User: The target is an M48 family metallopeptidase from Gammaproteobacteria.

Target sequence: MSDWYKQKAFEVFSKRLDQLLSTAPWIKECPSINLRAMRSRWGSCAVNGKITLNTHLIKAPIACIDYVILHELCHHFEHNHSDKFYRLLNQVSPNWKQVKQYLDKAANLYLMT

Starting nanobody, numbered sequentially along the chain: QVQLQESGGGLVQAGGSLRLSCAASGNIFYITRMGWYRQAPGKEREFVAGIFRAGRTYYADSVKGRFTISRDNAKNTVYLQMNSLKPEDTAVYYCAVNAYIRNKYGQLELYWGQGTQVTVSS

Modelled complex:
Amino acid sequence: MSDWYKQKAFEVFSKRLDQLLSTAPWIKECPSINLRAMRSRWGSCAVNGKITLNTHLIKAPIACIDYVILHELCHHFEHNHSDKFYRLLNQVSPNWKQVKQYLDKAANLYLMT
Amino acid sequence: QVQLQESGGGLVQAGGSLRLSCAASGNIFYITRMGWYRQAPGKEREFVAGIFRAGRTYYADSVKGRFTISRDNAKNTVYLQMNSLKPEDTAVYYCAVNAYIRNKYGQLELYWGQGTQVTVSS
């Protein structure tokens, strides 16, 4: 992965994160972003709040990028995929199920190659 | 490197007002959040107010209704308007900025100013 491609992914993801933080009132400290090319997931959230985003996510539509970021921001509120987590996710990303279905299919195309 | 230049502190009587400013400069790609913290003698540094680039503000309960944070993105500057000041607002006030710097992929860094003294006399 060229530095240029990684830099473009970083620029897009950082700006999307900033916009989405306006809709995430439980977030008081900006999380840092780590970029990795990953084979099995689109993103993750560490215990300390650091968010890792898959560089291949840049290939997806903005709605998908937003969904992955919002999913990880919800982990700042609720670590587990509990009922509390999904109530929050539904509030901030109401179409998340359709977006997740798209990303599950895209994982077979983008991450396997 | 990012440099933060604070100004506007000083001595004021209770009930008075002060306006703090903090300008960020340096090798900045993008500033996400700007904010203010304070530290009174013998106490831990505490959050005062923050503002995200898109404009969402948030405040510590102790200052809500009295303090207003704002920012000028063109100048990379954050302001804190402090009204109805109380002796318990006496502290060193620190500007804080979350920024991505150029040529550092994915590294969101937190930068602190040197602090400006605010003293509220009774």

Model: Every structure and change in binding here is a prediction, not a measurement.

User: Describe the change in predicted affinity resulting from the binder mutations R33K and Y105T.

Model: Predicted affinity falls. Originally, R33 in CDR1 rests against target C30, and Y105 in CDR3 against target K6. The mutant cannot be placed reliably, and neither mutation can be blamed alone.

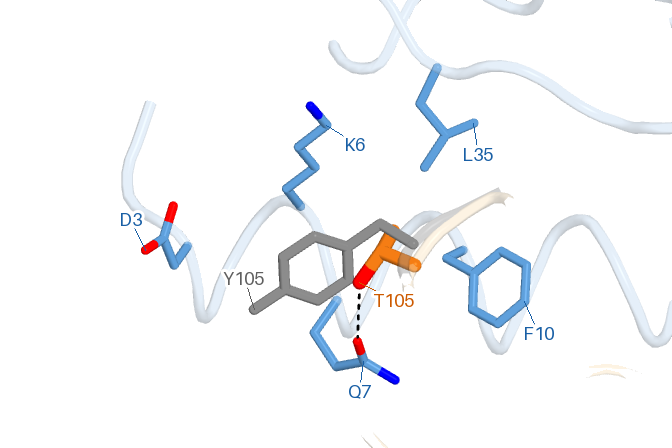
Y105T near target K6, Q7 and F10, with the old side chain gray, the new one orange and target residues blue. Here and below, any dashes link polar atoms that lie close in one sampled model; the discussion ignores those that don't recur across predictions.

User: Does Y30R impair binding to the target?

Model: No; predicted binding is about the same, so the starting design stays. Y30 in CDR1 contacts target K15 and hydrogen-bonds to target D18. Arginine could also suit that acidic partner, but its placement is uncertain.

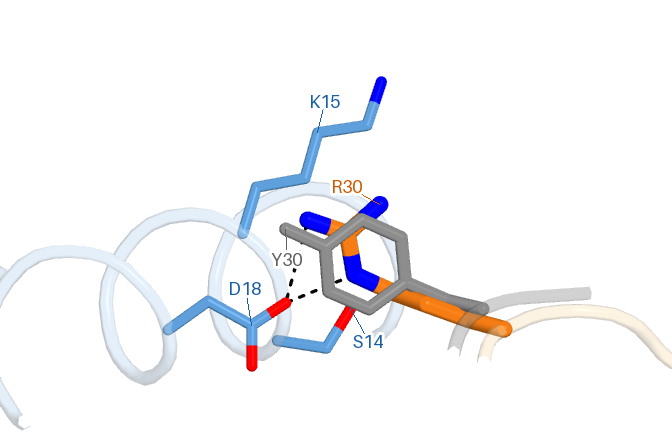
Y30R beside target S14, K15 and D18.

User: Characterise the effect of Y100L with K104R.

Model: Unfavourable: modelled binding suffers. In CDR3, Y100 lies against target F10 and S14, while K104 has no lasting contact. Losing the aromatic ring may matter, but the mutations come together and yield no dependable structure.

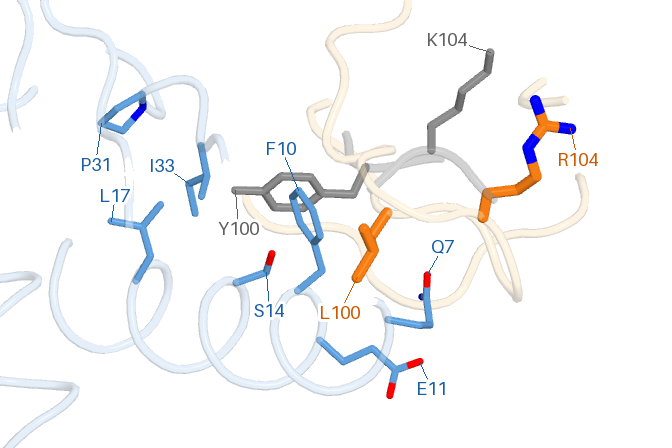
Y100L and K104R near target F10, S14 and I33.

User: How does Y100W compare with the best design so far?

Model: It far outperforms that design in predicted affinity and is carried forward. W100 keeps target S14 and trades F10 for I33 and L35. Binder G106 and L108 gain backbone-to-backbone hydrogen bonds with target L35 and I33, respectively. L108 shifts from target C30 and S32 onto I33, and binder Y30 leaves target K15. The larger ring plausibly fills a hydrophobic patch and helps CDR3 pair with the target strand.

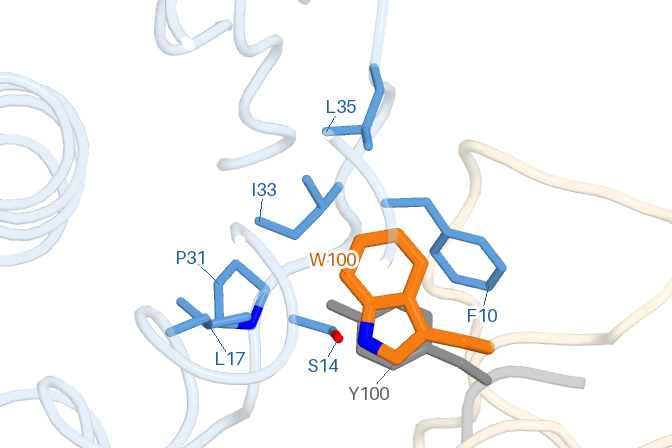
Y100W among target F10, S14, I33 and L35.

User: Describe the change in predicted affinity from adding Y105R.

Model: Predicted affinity holds roughly steady, and the mutation is not kept. Y105 now sits against target F10, whereas arginine only grazes target N34 and L35. The ring seems dispensable in this background.

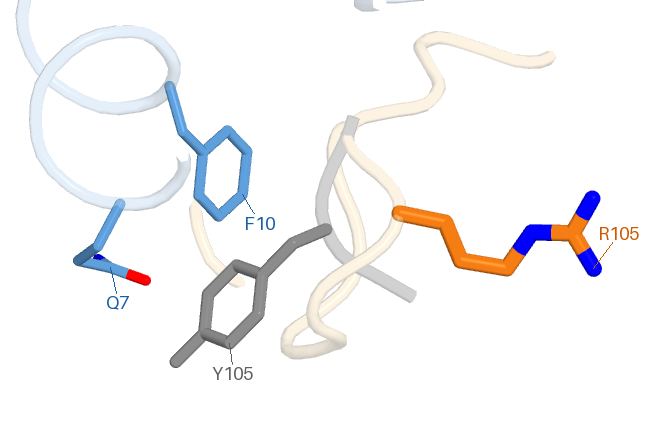
Y105R near target Q7 and F10.

User: Does T32R with Q107F impair binding?

Model: Yes, predicted binding is severely impaired. T32 in CDR1 contacts target C30, and Q107 in CDR3 skims target I33 and N34. Larger side chains may crowd the interface, but no reliable arrangement emerges to show this.

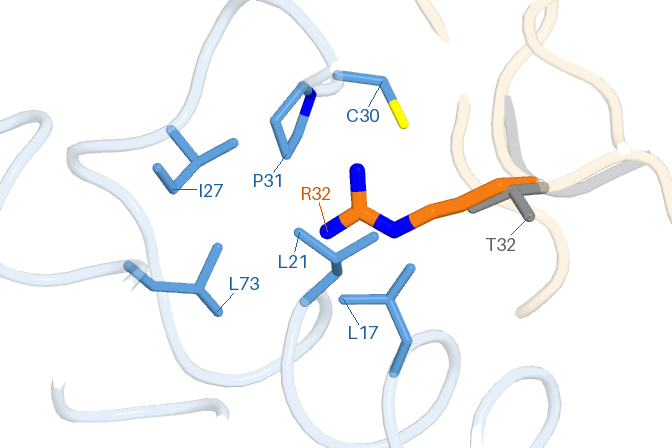
T32R overlaid on the earlier design's pose, near target L17, L21 and C30.

User: Characterise the effect of F29T.

Model: Favourable: computed binding improves, and F29T joins Y100W. Either side chain at this CDR1 position touches target F10, while binder R33 loses a salt bridge to target E29. These contacts do not explain the gain.

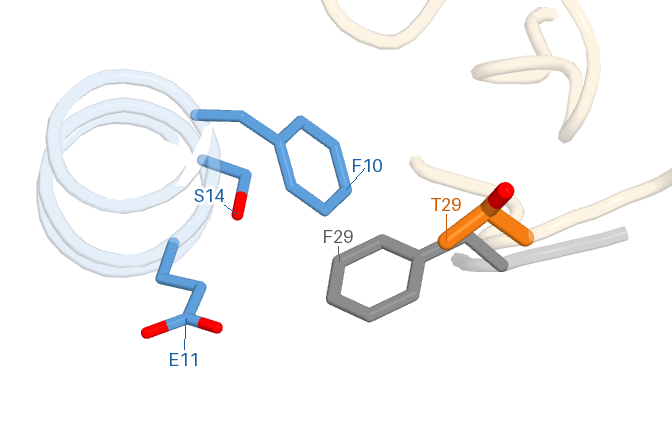
F29T beside target F10, E11 and S14.

User: How does T32I compare with the best design so far?

Model: It falls far short in predicted affinity. The side chain's contact moves from target C30 to L17, and binder E109 loses its hydrogen bond to target S32. Together with the mutant containing T32R, this suggests little tolerance for extra bulk here.

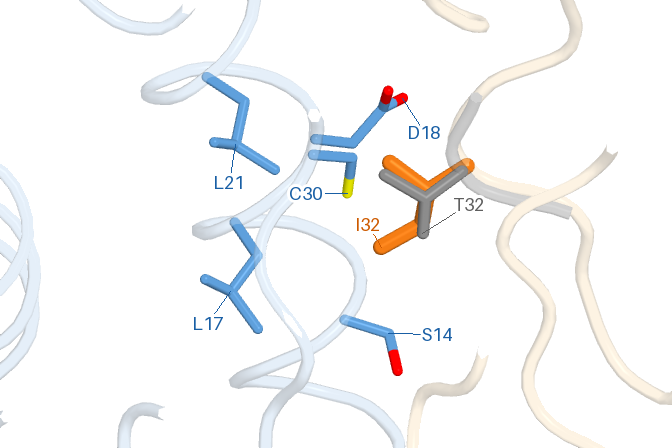
T32I among target L17, L21 and C30.

User: Describe what F52R does to predicted affinity.

Model: Predicted affinity drops sharply. F52 in CDR2 covers target L21 and C30. The arginine's position is unresolved, but a charged group probably suits this nonpolar surface poorly.

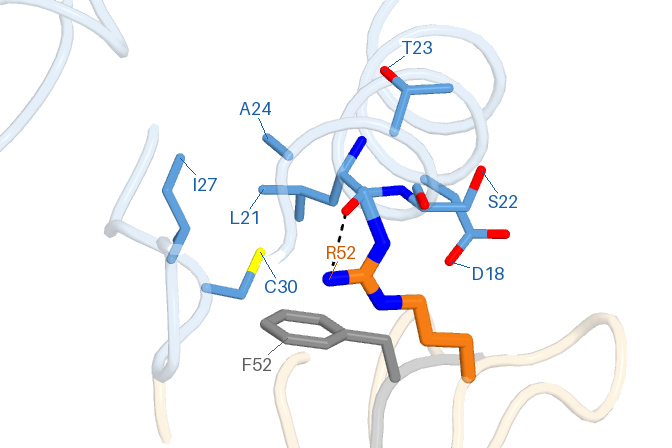
F52R near target L21, I27 and C30.

User: Does Y30D impair binding?

Model: Yes, binding is expected to be much weaker. Y30 lies against target S14 and D18, hydrogen-bonding to the latter. Aspartate could repel D18, although there is no trustworthy geometry to confirm it.

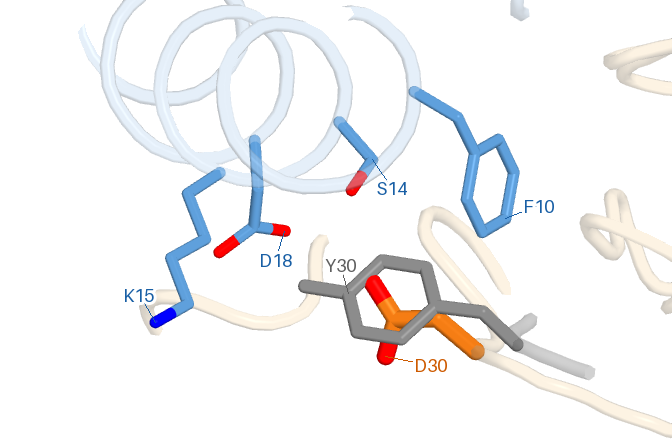
Y30D beside target S14, K15 and D18.

User: Characterise the effect of Y105F with L108F.

Model: Strongly unfavourable: modelled binding suffers. Y105 only brushes target Q7, F10 and L35, while L108 nestles against target I33 and pairs with its backbone. The mutant's fit is uncertain. A ring at 108 might disturb that pairing, but the lost hydroxyl at 105 could also contribute.

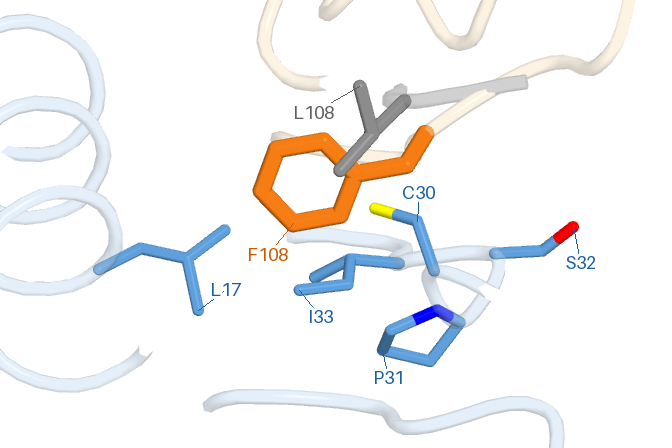
L108F overlaid on the earlier design's pose, near target C30, S32 and I33.

User: How does F52N compare with the best design so far?

Model: It falls far below it in predicted affinity. Asparagine cannot be located with confidence, but, being small and polar, it is unlikely to replace the ring against target L21 and C30. As with arginine, lost hydrophobic contact is a likely cause.

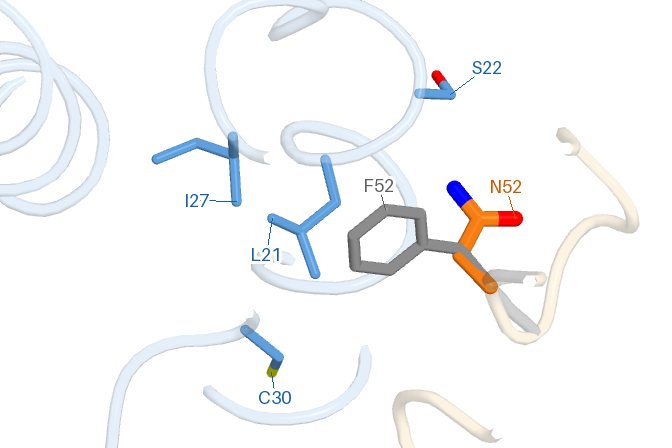
F52N overlaid on the earlier design's pose, near target L21, I27 and C30.

User: Describe the change in predicted affinity from Y105R, now with F29T present.

Model: Predicted affinity falls steeply. Tyrosine's light contacts with target Q7, F10 and L35 give way to nothing persistent. Binder T29 also leaves target F10, and R56 in CDR2 loses hydrogen bonds to the backbone of target A24 and I27. This mutation is neutral alongside F29, so its effect appears to depend on the background.

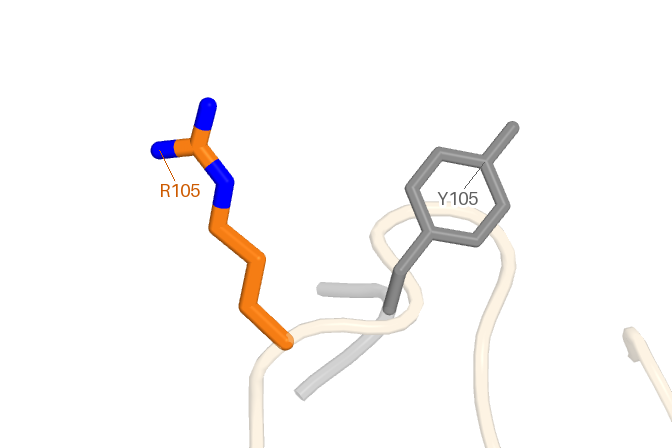
Y105R, with the old binder overlaid on the new pose and no target residue close enough to draw.

User: Does R33Y impair binding?

Model: Yes, computed binding is greatly impaired. R33 rests on target C30, and tyrosine has no clear placement. Arginine's reach and charge may suit the neighbouring acidic target E29, which would also fit the setback for the mutant carrying the shorter lysine.

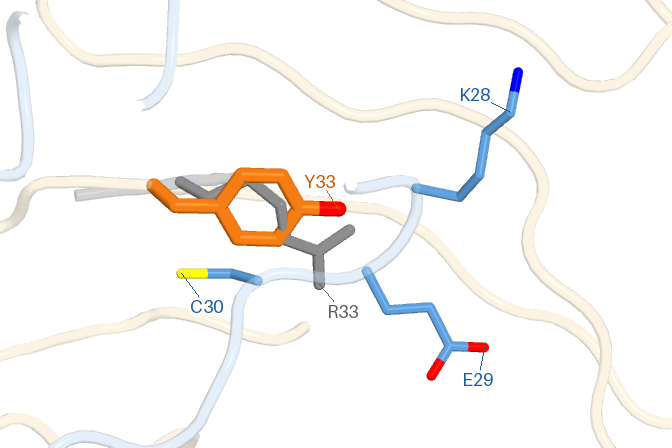
R33Y beside target K28, E29 and C30.

User: Characterise the effect of L108T.

Model: Very unfavourable: predicted binding suffers heavily. L108 meets target I33 through both side chain and backbone, while threonine's contacts remain unknown. Since the mutant containing L108F also fares badly, leucine's particular size and shape may support the strand pairing.

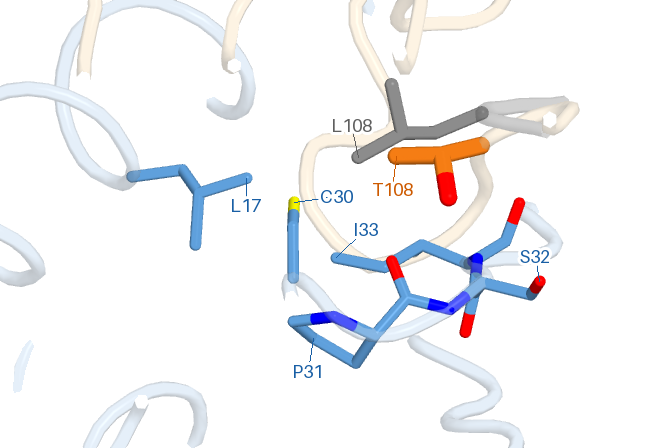
L108T overlaid on the earlier design's pose, near target C30, S32 and I33.

User: How does Y30R with Q107S compare with the best design so far?

Model: It far surpasses it in predicted affinity, and both mutations are kept. R30 replaces the hydrogen bond to target D18 with a salt bridge and touches target K15 as well as S14. Residue 107 still only skims target I33 and N34, swapping K50 for F10. Binder R102 gains target F10 and Y105 gains target K6 and L35, though E109 loses its hydrogen bond to target S32. Charge pairing plausibly helps, but Y30R alone is neutral in the starting design, so neither mutation earns sole credit.

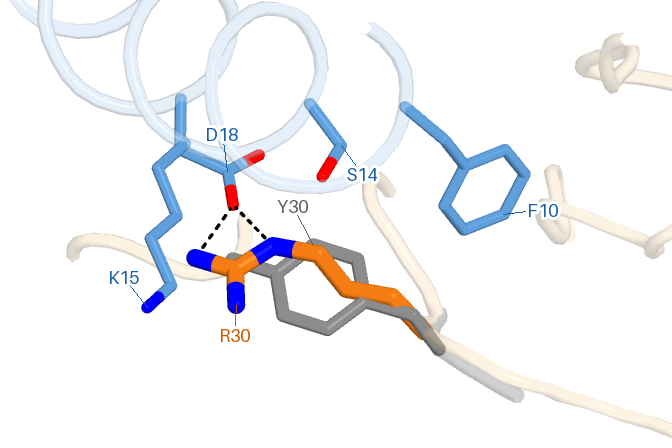
Y30R among target F10, S14, K15 and D18.

User: Describe the change in predicted affinity resulting from F52P and L110N.

Model: Predicted affinity falls. F52 now lies against target L21 and I27, whereas proline holds no consistent contact. In CDR3, N110 hydrogen-bonds to the backbone of target C30, where leucine has no regular partner. Binder R30 loses target S14 and K15, and T32 trades target C30 for a hydrogen bond to D18. Binder R33 and F47 gain target L21 and K28, respectively. The new contacts apparently fail to offset the losses, though the two mutations cannot be separated.

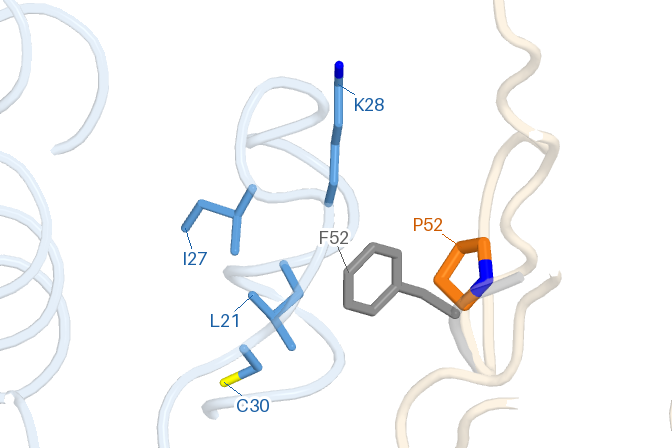
F52P near target L21, I27, K28 and C30.

User: Which design is best overall, and what does this target want from a binder?

Model: The design carrying F29T, Y30R, Y100W and Q107S is best, with far better predicted binding than the start.

Its sequence: QVQLQESGGGLVQAGGSLRLSCAASGNITRITRMGWYRQAPGKEREFVAGIFRAGRTYYADSVKGRFTISRDNAKNTVYLQMNSLKPEDTAVYYCAVNAWIRNKYGSLELYWGQGTQVTVSS

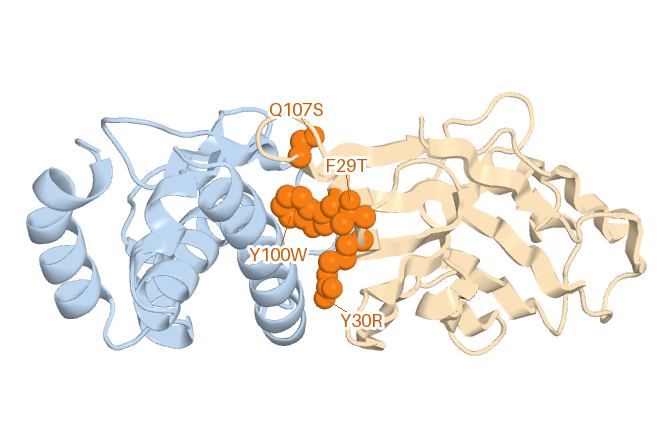
The final complex, with the target pale blue, the binder pale orange and side chains that differ from the start as orange spheres.

The predictions favour tryptophan at binder position 100, against target F10, S14, I33 and L35, with G106 and L108 pairing with the target strand and Y105 lying alongside. In CDR1, they favour threonine at 29 and 32, arginine at 33 for target E29, and arginine at 30 for target D18, at least when serine occupies 107. In CDR2, hydrophobic F52 covers target L21 and I27. Binder R53 forms another salt bridge to target D18, while R56 and Y58 hydrogen-bond to the target backbone between L21 and K28, though no mutant tests these three.

The predictions argue against an acidic residue at 30, extra bulk at 32, tyrosine at 33, polar or charged residues at 52, arginine at 105 once T29 is present, and replacing the leucine at 108.